User: How does this nanobody sit on its target, a bacterial carboxypeptidase regulatory-like domain-containing protein?

Starting design: QLQLVESGGGLVQAGGSMRLSCAASGSISIFVVGWHRQAPGKQRELVAAIDDGSTDYDDSVKGRFTISRDNTKNTVYLQMNSLKVEDTAVYYCARSLTGNLGLAYWGQGTQVTVSS

Target: MLVMLVAVPVLSRAESPERAPPGVFIGTVIGVKSGEPVPDVAVIATSPSFSGERGAVTDEQGRYRLPMLPAGTYTLRFEHPDFNTYSRSDILLRANRTVRVKVELLELPPPPPPPDPAIVKQTRK

Backbone model:
Amino acid sequence: MLVMLVAVPVLSRAESPERAPPGVFIGTVIGVKSGEPVPDVAVIATSPSFSGERGAVTDEQGRYRLPMLPAGTYTLRFEHPDFNTYSRSDILLRANRTVRVKVELLELPPPPPPPDPAIVKQTRK
Amino acid sequence: QLQLVESGGGLVQAGGSMRLSCAASGSISIFVVGWHRQAPGKQRELVAAIDDGSTDYDDSVKGRFTISRDNTKNTVYLQMNSLKVEDTAVYYCARSLTGNLGLAYWGQGTQVTVSS
């Protein structure tokens, strides 16, 4: 007596789709007291979903763009020497989504006088 | 607020060596970090700068000074060899994203004195 077990595999289906396009942060930065756009703000993104940091700088209208980010939970840090550093954590960025983060930075008191009239000069870039 | 703290300065004889450290309270990995110095009666001048794999030096220190960094410790170093009396100055660390100008964060400085 022979028992034949025949398993007919279902044909393979859709291939493993590659990942959705990366996410993007955009936004603007204004000063709390002035209400004006803040240029030259360093916008720094970190997330457990990748190592290292990604950075952008605000333009003359206080706008920034951080493109090509993997999906994950983010902290954005906003740095400028004339303003209090600000961080916003726990920002969920999904694949193929653009998230807008508008920030107001609090102005610091006038900084200490710059060192001497010597000009800080770093070559390249 | 980012803080930069220089250390390692002191008194050294001409021809000697010294290593300065600049410890940052936050990341330095995407920034330009520079060492600057100001001798008595002189203007502050750039000594050396480092970013992601590129270094630059003032002509007066080339071949004697080496800038380096350790991103895991958020620290930048200045190894100073063959020290001269003319190297006597307060040494300052600066960090900026764009590499220039009034957008830098500055440390308070460390004194280096080279005696003959």

Advisor: All structures and outcomes here are computed from models of the interface, not measured. Numbering runs sequentially along each chain, without an antibody scheme.

In CDR1, S27 hydrogen-bonds to target E53, I30 rests against target I44 and E53, and F31 also meets I44. In CDR3, R95 forms a salt bridge with target E79, L97 covers target A42 and V57, and L103 lies against target D40 and H80. Binder Y105 touches target P81 and hydrogen-bonds to the backbone of target H80. Framework residues Q1, Q38 and R44 add further contacts.

User: What happens with V32I+R95Q?

Advisor: Binder V32 has no consistent contact, while R95 pairs with target E79. The calculation strongly disfavors this mutant and finds no reliable pose. Losing the positive charge is a plausible cause, though V32I may contribute.

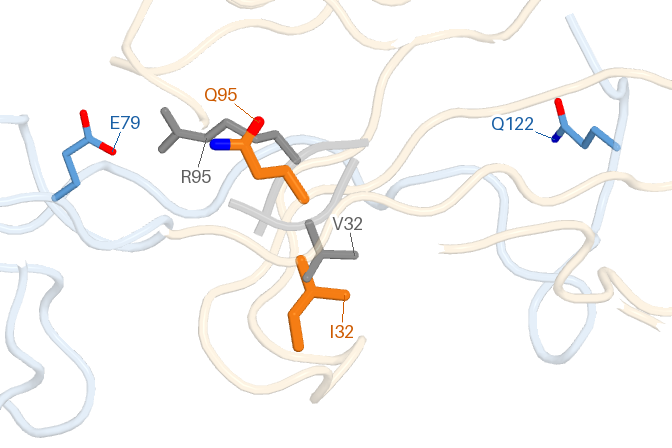
R95Q and V32I are shown with target E79 and Q122, with old side chains gray, new ones orange and target residues blue. Only one of the repeated predictions is pictured each time, with dashes for its possible hydrogen bonds; the discussion ignores those that don't recur across predictions.

User: And R95W alone?

Advisor: This replaces the same partner of target E79 and is disfavored. The binder cannot be placed with confidence, suggesting that aromatic bulk is no substitute for a charge pair.

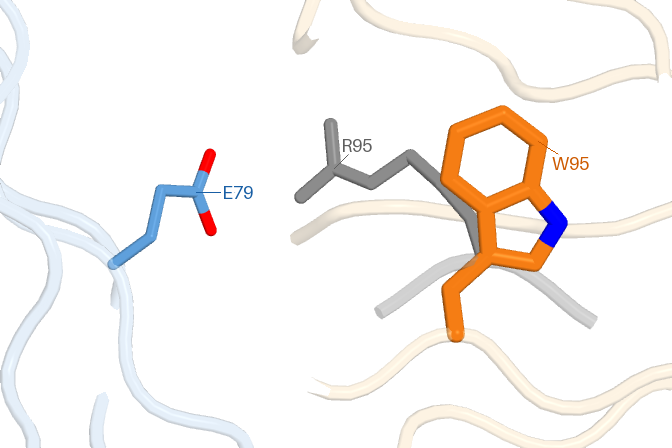
R95W is shown with target E79.

User: What about R95N+A104M+Y105N?

Advisor: Besides the R95 salt bridge, this involves A104, which grazes target P81, and Y105, which holds target H80 and P81. It is heavily disfavored, with no dependable pose. Removing two likely anchors could explain that, but their effects cannot be separated.

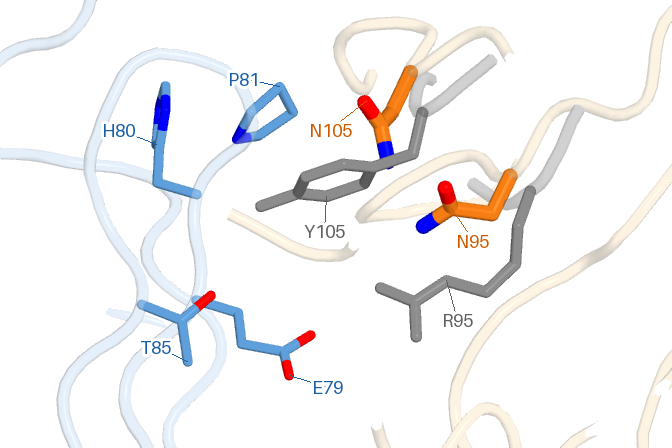
Y105N and R95N appear with target E79, H80, P81 and T85.

User: How does L97T fare?

Advisor: The leucine lies on target A42 and V57. The calculation favors the replacement, and this mutant becomes the working design. The binder shifts, T97 meets target A42 and P81, and Y105 gains contact with target E79. A shorter, partly polar side chain may let CDR3 settle more comfortably.

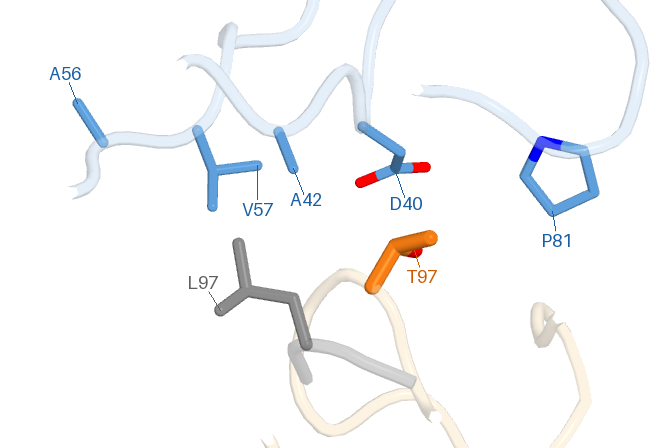
L97T is shown with target D40, A42, V57 and P81.

User: What does R95N do on that background?

Advisor: The arginine still pairs with target E79. Its replacement is strongly disfavored, leaving no trustworthy pose. This isolates position 95, where asparagine probably lacks both the reach and the charge to engage the glutamate.

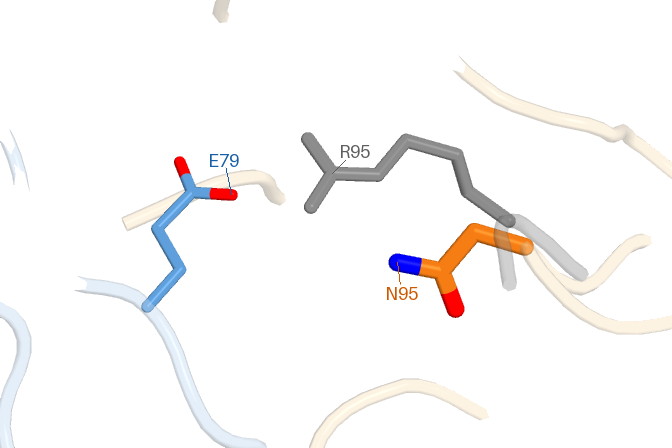
R95N is overlaid on the earlier pose beside target E79.

User: And F31Y+T98D+A104M?

Advisor: F31 touches target I44, T98 lies against target D40 and V57, and A104 brushes target P81. The mutant is sharply disfavored, and its placement is uncertain. An aspartate could repel target D40, and a tyrosine hydroxyl might suit the nonpolar patch poorly, but neither is tested alone.

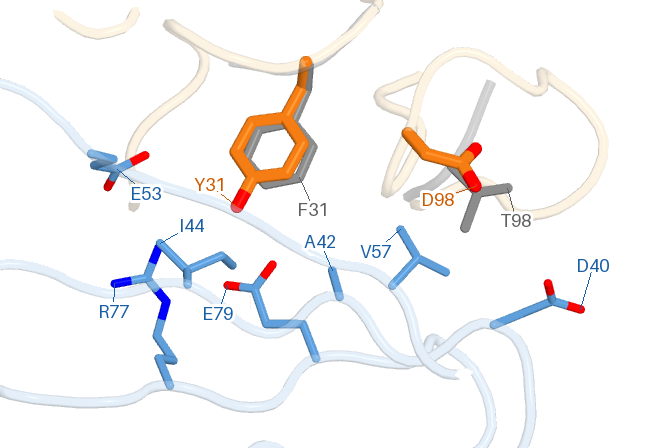
F31Y and T98D are overlaid on the earlier pose with target D40, A42, I44 and V57.

User: What comes of S54G+G102K+L103I?

Advisor: Binder S54 and G102 have no regular partners, while L103 contacts target D40, H80 and P81. This combination is favored, so all three replacements enter the working design.

I103 keeps those neighbors, and G54 and K102 find no lasting ones. As the pose shifts, N100 hydrogen-bonds to target D40, Y105 settles against target H80, T97 trades target P81 for V57, and T98 loses target V57. The gain may come from reseating the loop, though no single replacement can take credit.

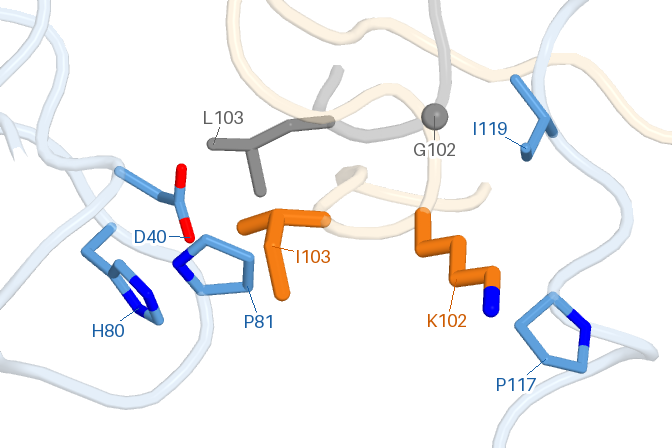
L103I and G102K appear with target D40, H80, P81, P117 and I119.

User: How about D56E+K102G?

Advisor: Neither binder residue steadily touches the target. The calculation disfavors the pair. The new residues also lack stable contacts, but the binder moves, separating T97 from target V57 and breaking the bond from N100 to target D40. The effect seems indirect, and the contacts do not reveal which replacement causes it.

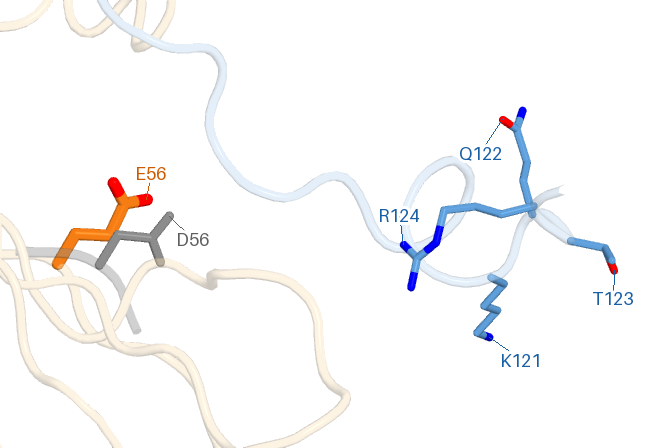
D56E is shown with target K121, Q122, T123 and R124.

User: And S27D+L101N?

Advisor: S27 hydrogen-bonds to target E53, whereas binder L101 has no persistent contact. This mutant is strongly disfavored, and no reliable pose emerges. Placing an acid beside the glutamate may cause repulsion, although L101N could also matter.

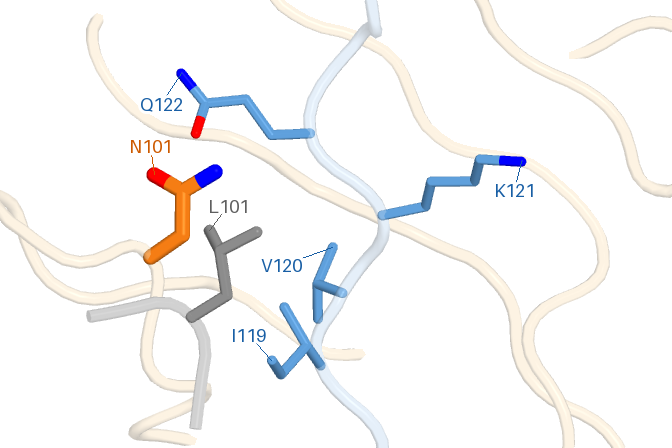
L101N is overlaid on the earlier pose with target I119, V120, K121 and Q122.

User: What about S27G+D51S?

Advisor: Again S27 bonds to target E53, and binder D51 has no regular partner. The pair is favored by the calculation and joins the working design.

G27 only grazes target E53, and S51 makes no steady contact. In the shifted pose, T97 hydrogen-bonds to the backbone of target D40 and T98 rests against that residue, while T97 loses target V57 and N100 loses its bond to target D40. The serine's hydrogen bond thus appears dispensable. Glycine's flexibility might help, as might shedding a negative charge when facing an acidic site.

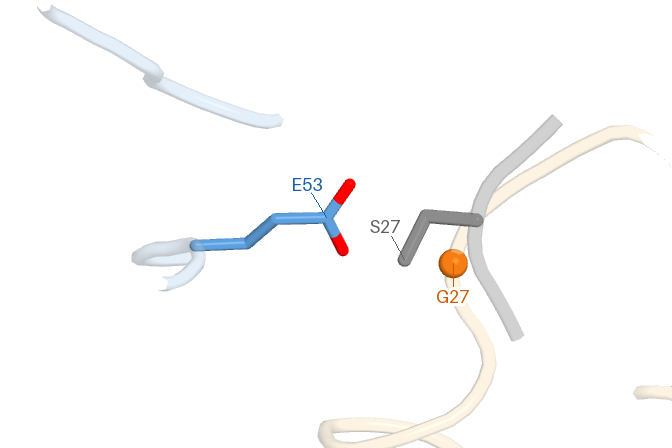
S27G is shown with target E53.

User: What does G99E do?

Advisor: Binder G99 has no consistent contact. The calculation is essentially indifferent, so the working design keeps glycine. E99 finds no partner either. T97 regains target V57 but loses its backbone bond to target D40, which T98 also leaves, and these changes may roughly cancel.

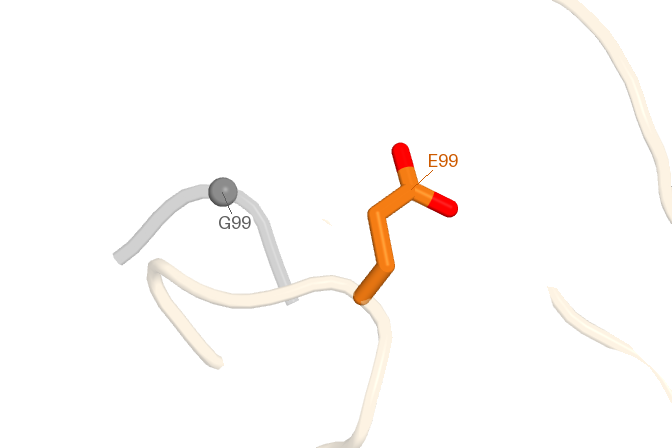
G99E is shown with the old binder overlaid on the new pose and no target residue close enough to draw.

User: And G27K+T97V?

Advisor: G27 skims target E53, while T97 bonds to the backbone of target D40 and touches target A42. The mutant is disfavored by a wide margin. With the binder shifted, K27 meets target E53, V97 covers target A42 and V57, and T98 loses target D40. Valine resembles threonine in shape but lacks its hydroxyl, so lost polarity is a possible cause, though the lysine may share responsibility.

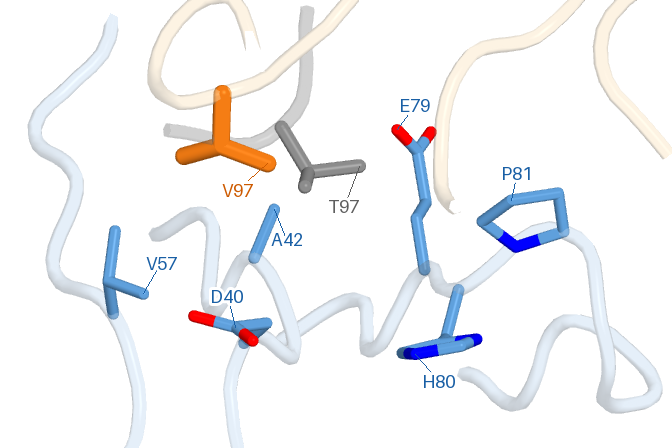
T97V appears with target D40, A42, V57 and P81.

User: How does G27T+F31I+Y105H fare?

Advisor: G27 has only a glancing contact with target E53, and F31 covers target A42 and I44. Y105 lies along target E79, H80 and P81, bonding to the H80 backbone. The calculation strongly disfavors the combination and cannot place it confidently. Shrinking both aromatic residues plausibly removes important packing, but no replacement is isolated.

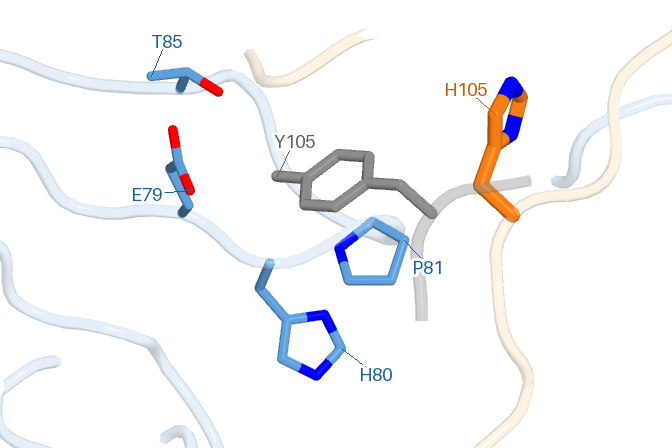
Y105H is overlaid on the earlier pose with target E79, H80, P81 and T85.

User: What about Y105D by itself?

Advisor: The tyrosine spans target E79, H80 and P81. This replacement is heavily disfavored, with no dependable pose. Aspartate probably sacrifices both ring packing and the backbone hydrogen bond, while bringing negative charge near target E79.

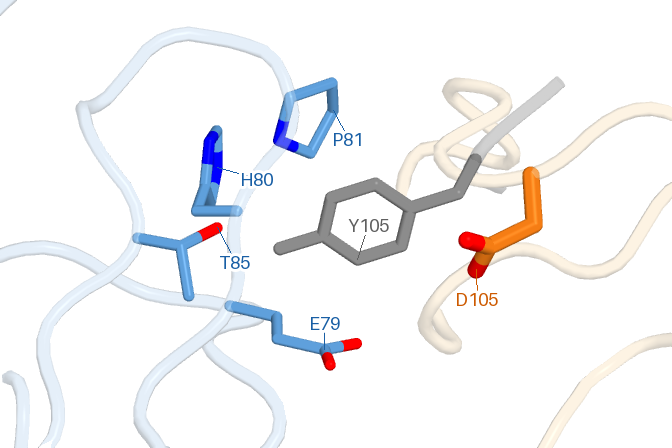
Y105D is shown with target E79, H80, P81 and T85.

User: And T97Y+A104D?

Advisor: T97 engages target A42 and the backbone of target D40, while A104 brushes target P81. The pair is strongly disfavored. Y97 bonds to the backbone of target G55 and lies along target G55, A56 and V57, and D104 meets target P81. However, the binder shifts, so T98 loses target D40 and I103 loses target D40 and H80. The bulky ring or the added acid may displace the loop, costing more than the new contacts provide.

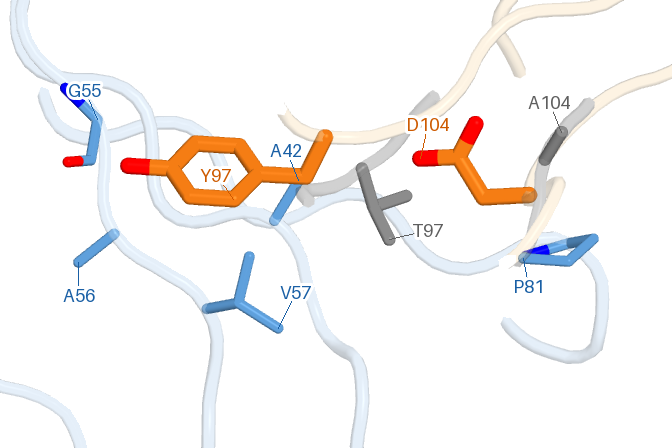
T97Y and A104D appear with target A42, G55, A56, V57 and P81, with the old binder overlaid on the new pose.

User: What happens with I30Y+F31S+T97I?

Advisor: I30 touches target I44 and E53, F31 covers target A42 and I44, and T97 engages target D40 and A42. The calculation sharply disfavors this mutant, and its pose is unresolved. Disturbed packing around target I44 and loss of the threonine hydroxyl are both possible causes.

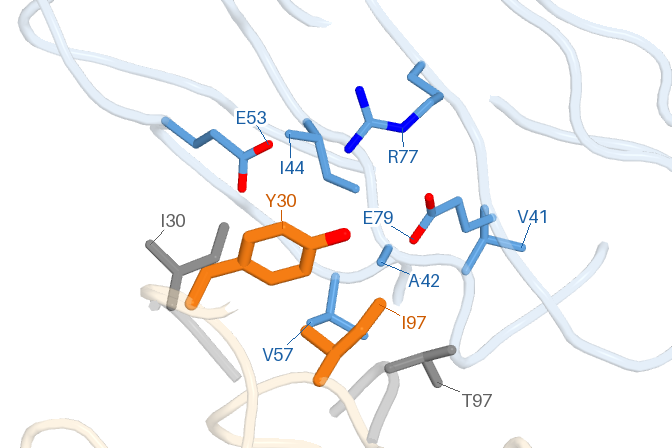
T97I and I30Y are overlaid on the earlier pose with target A42, I44, E53 and V57.

User: Which design comes out best, and what does this target want from a binder?

Advisor: The working design carrying S27G+D51S+S54G+L97T+G102K+L103I is strongly favored over the start, with moderate confidence in its predicted interface.

Its sequence: QLQLVESGGGLVQAGGSMRLSCAASGGISIFVVGWHRQAPGKQRELVAAISDGGTDYDDSVKGRFTISRDNTKNTVYLQMNSLKVEDTAVYYCARSTTGNLKIAYWGQGTQVTVSS

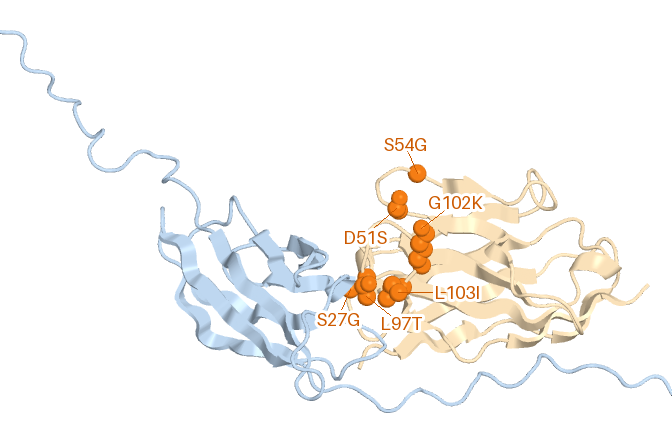
The final complex shows the target in pale blue and the binder in pale orange, with side chains that differ from the start as orange spheres.

The predictions most clearly favor arginine at binder position 95 to pair with target E79, and tyrosine at 105 to lie along target E79, H80 and P81 and bond to the backbone. At 97, they prefer small, polar threonine beside target D40 and A42. The best design also places T98 against target D40 and V57, aliphatic I103 against target D40, H80 and P81, and hydrophobic I30 and F31 over target I44, though none of these is tested alone. In the framework, Q1 bonds to the backbone of target F83, Q38 and V90 meet target P117, and P40 meets target I119.

The calculations argue against replacing binder R95 or Y105. More tentatively, they disfavor bulky or purely nonpolar residues at 97, changes to F31, and new acids facing target D40, E53 or E79.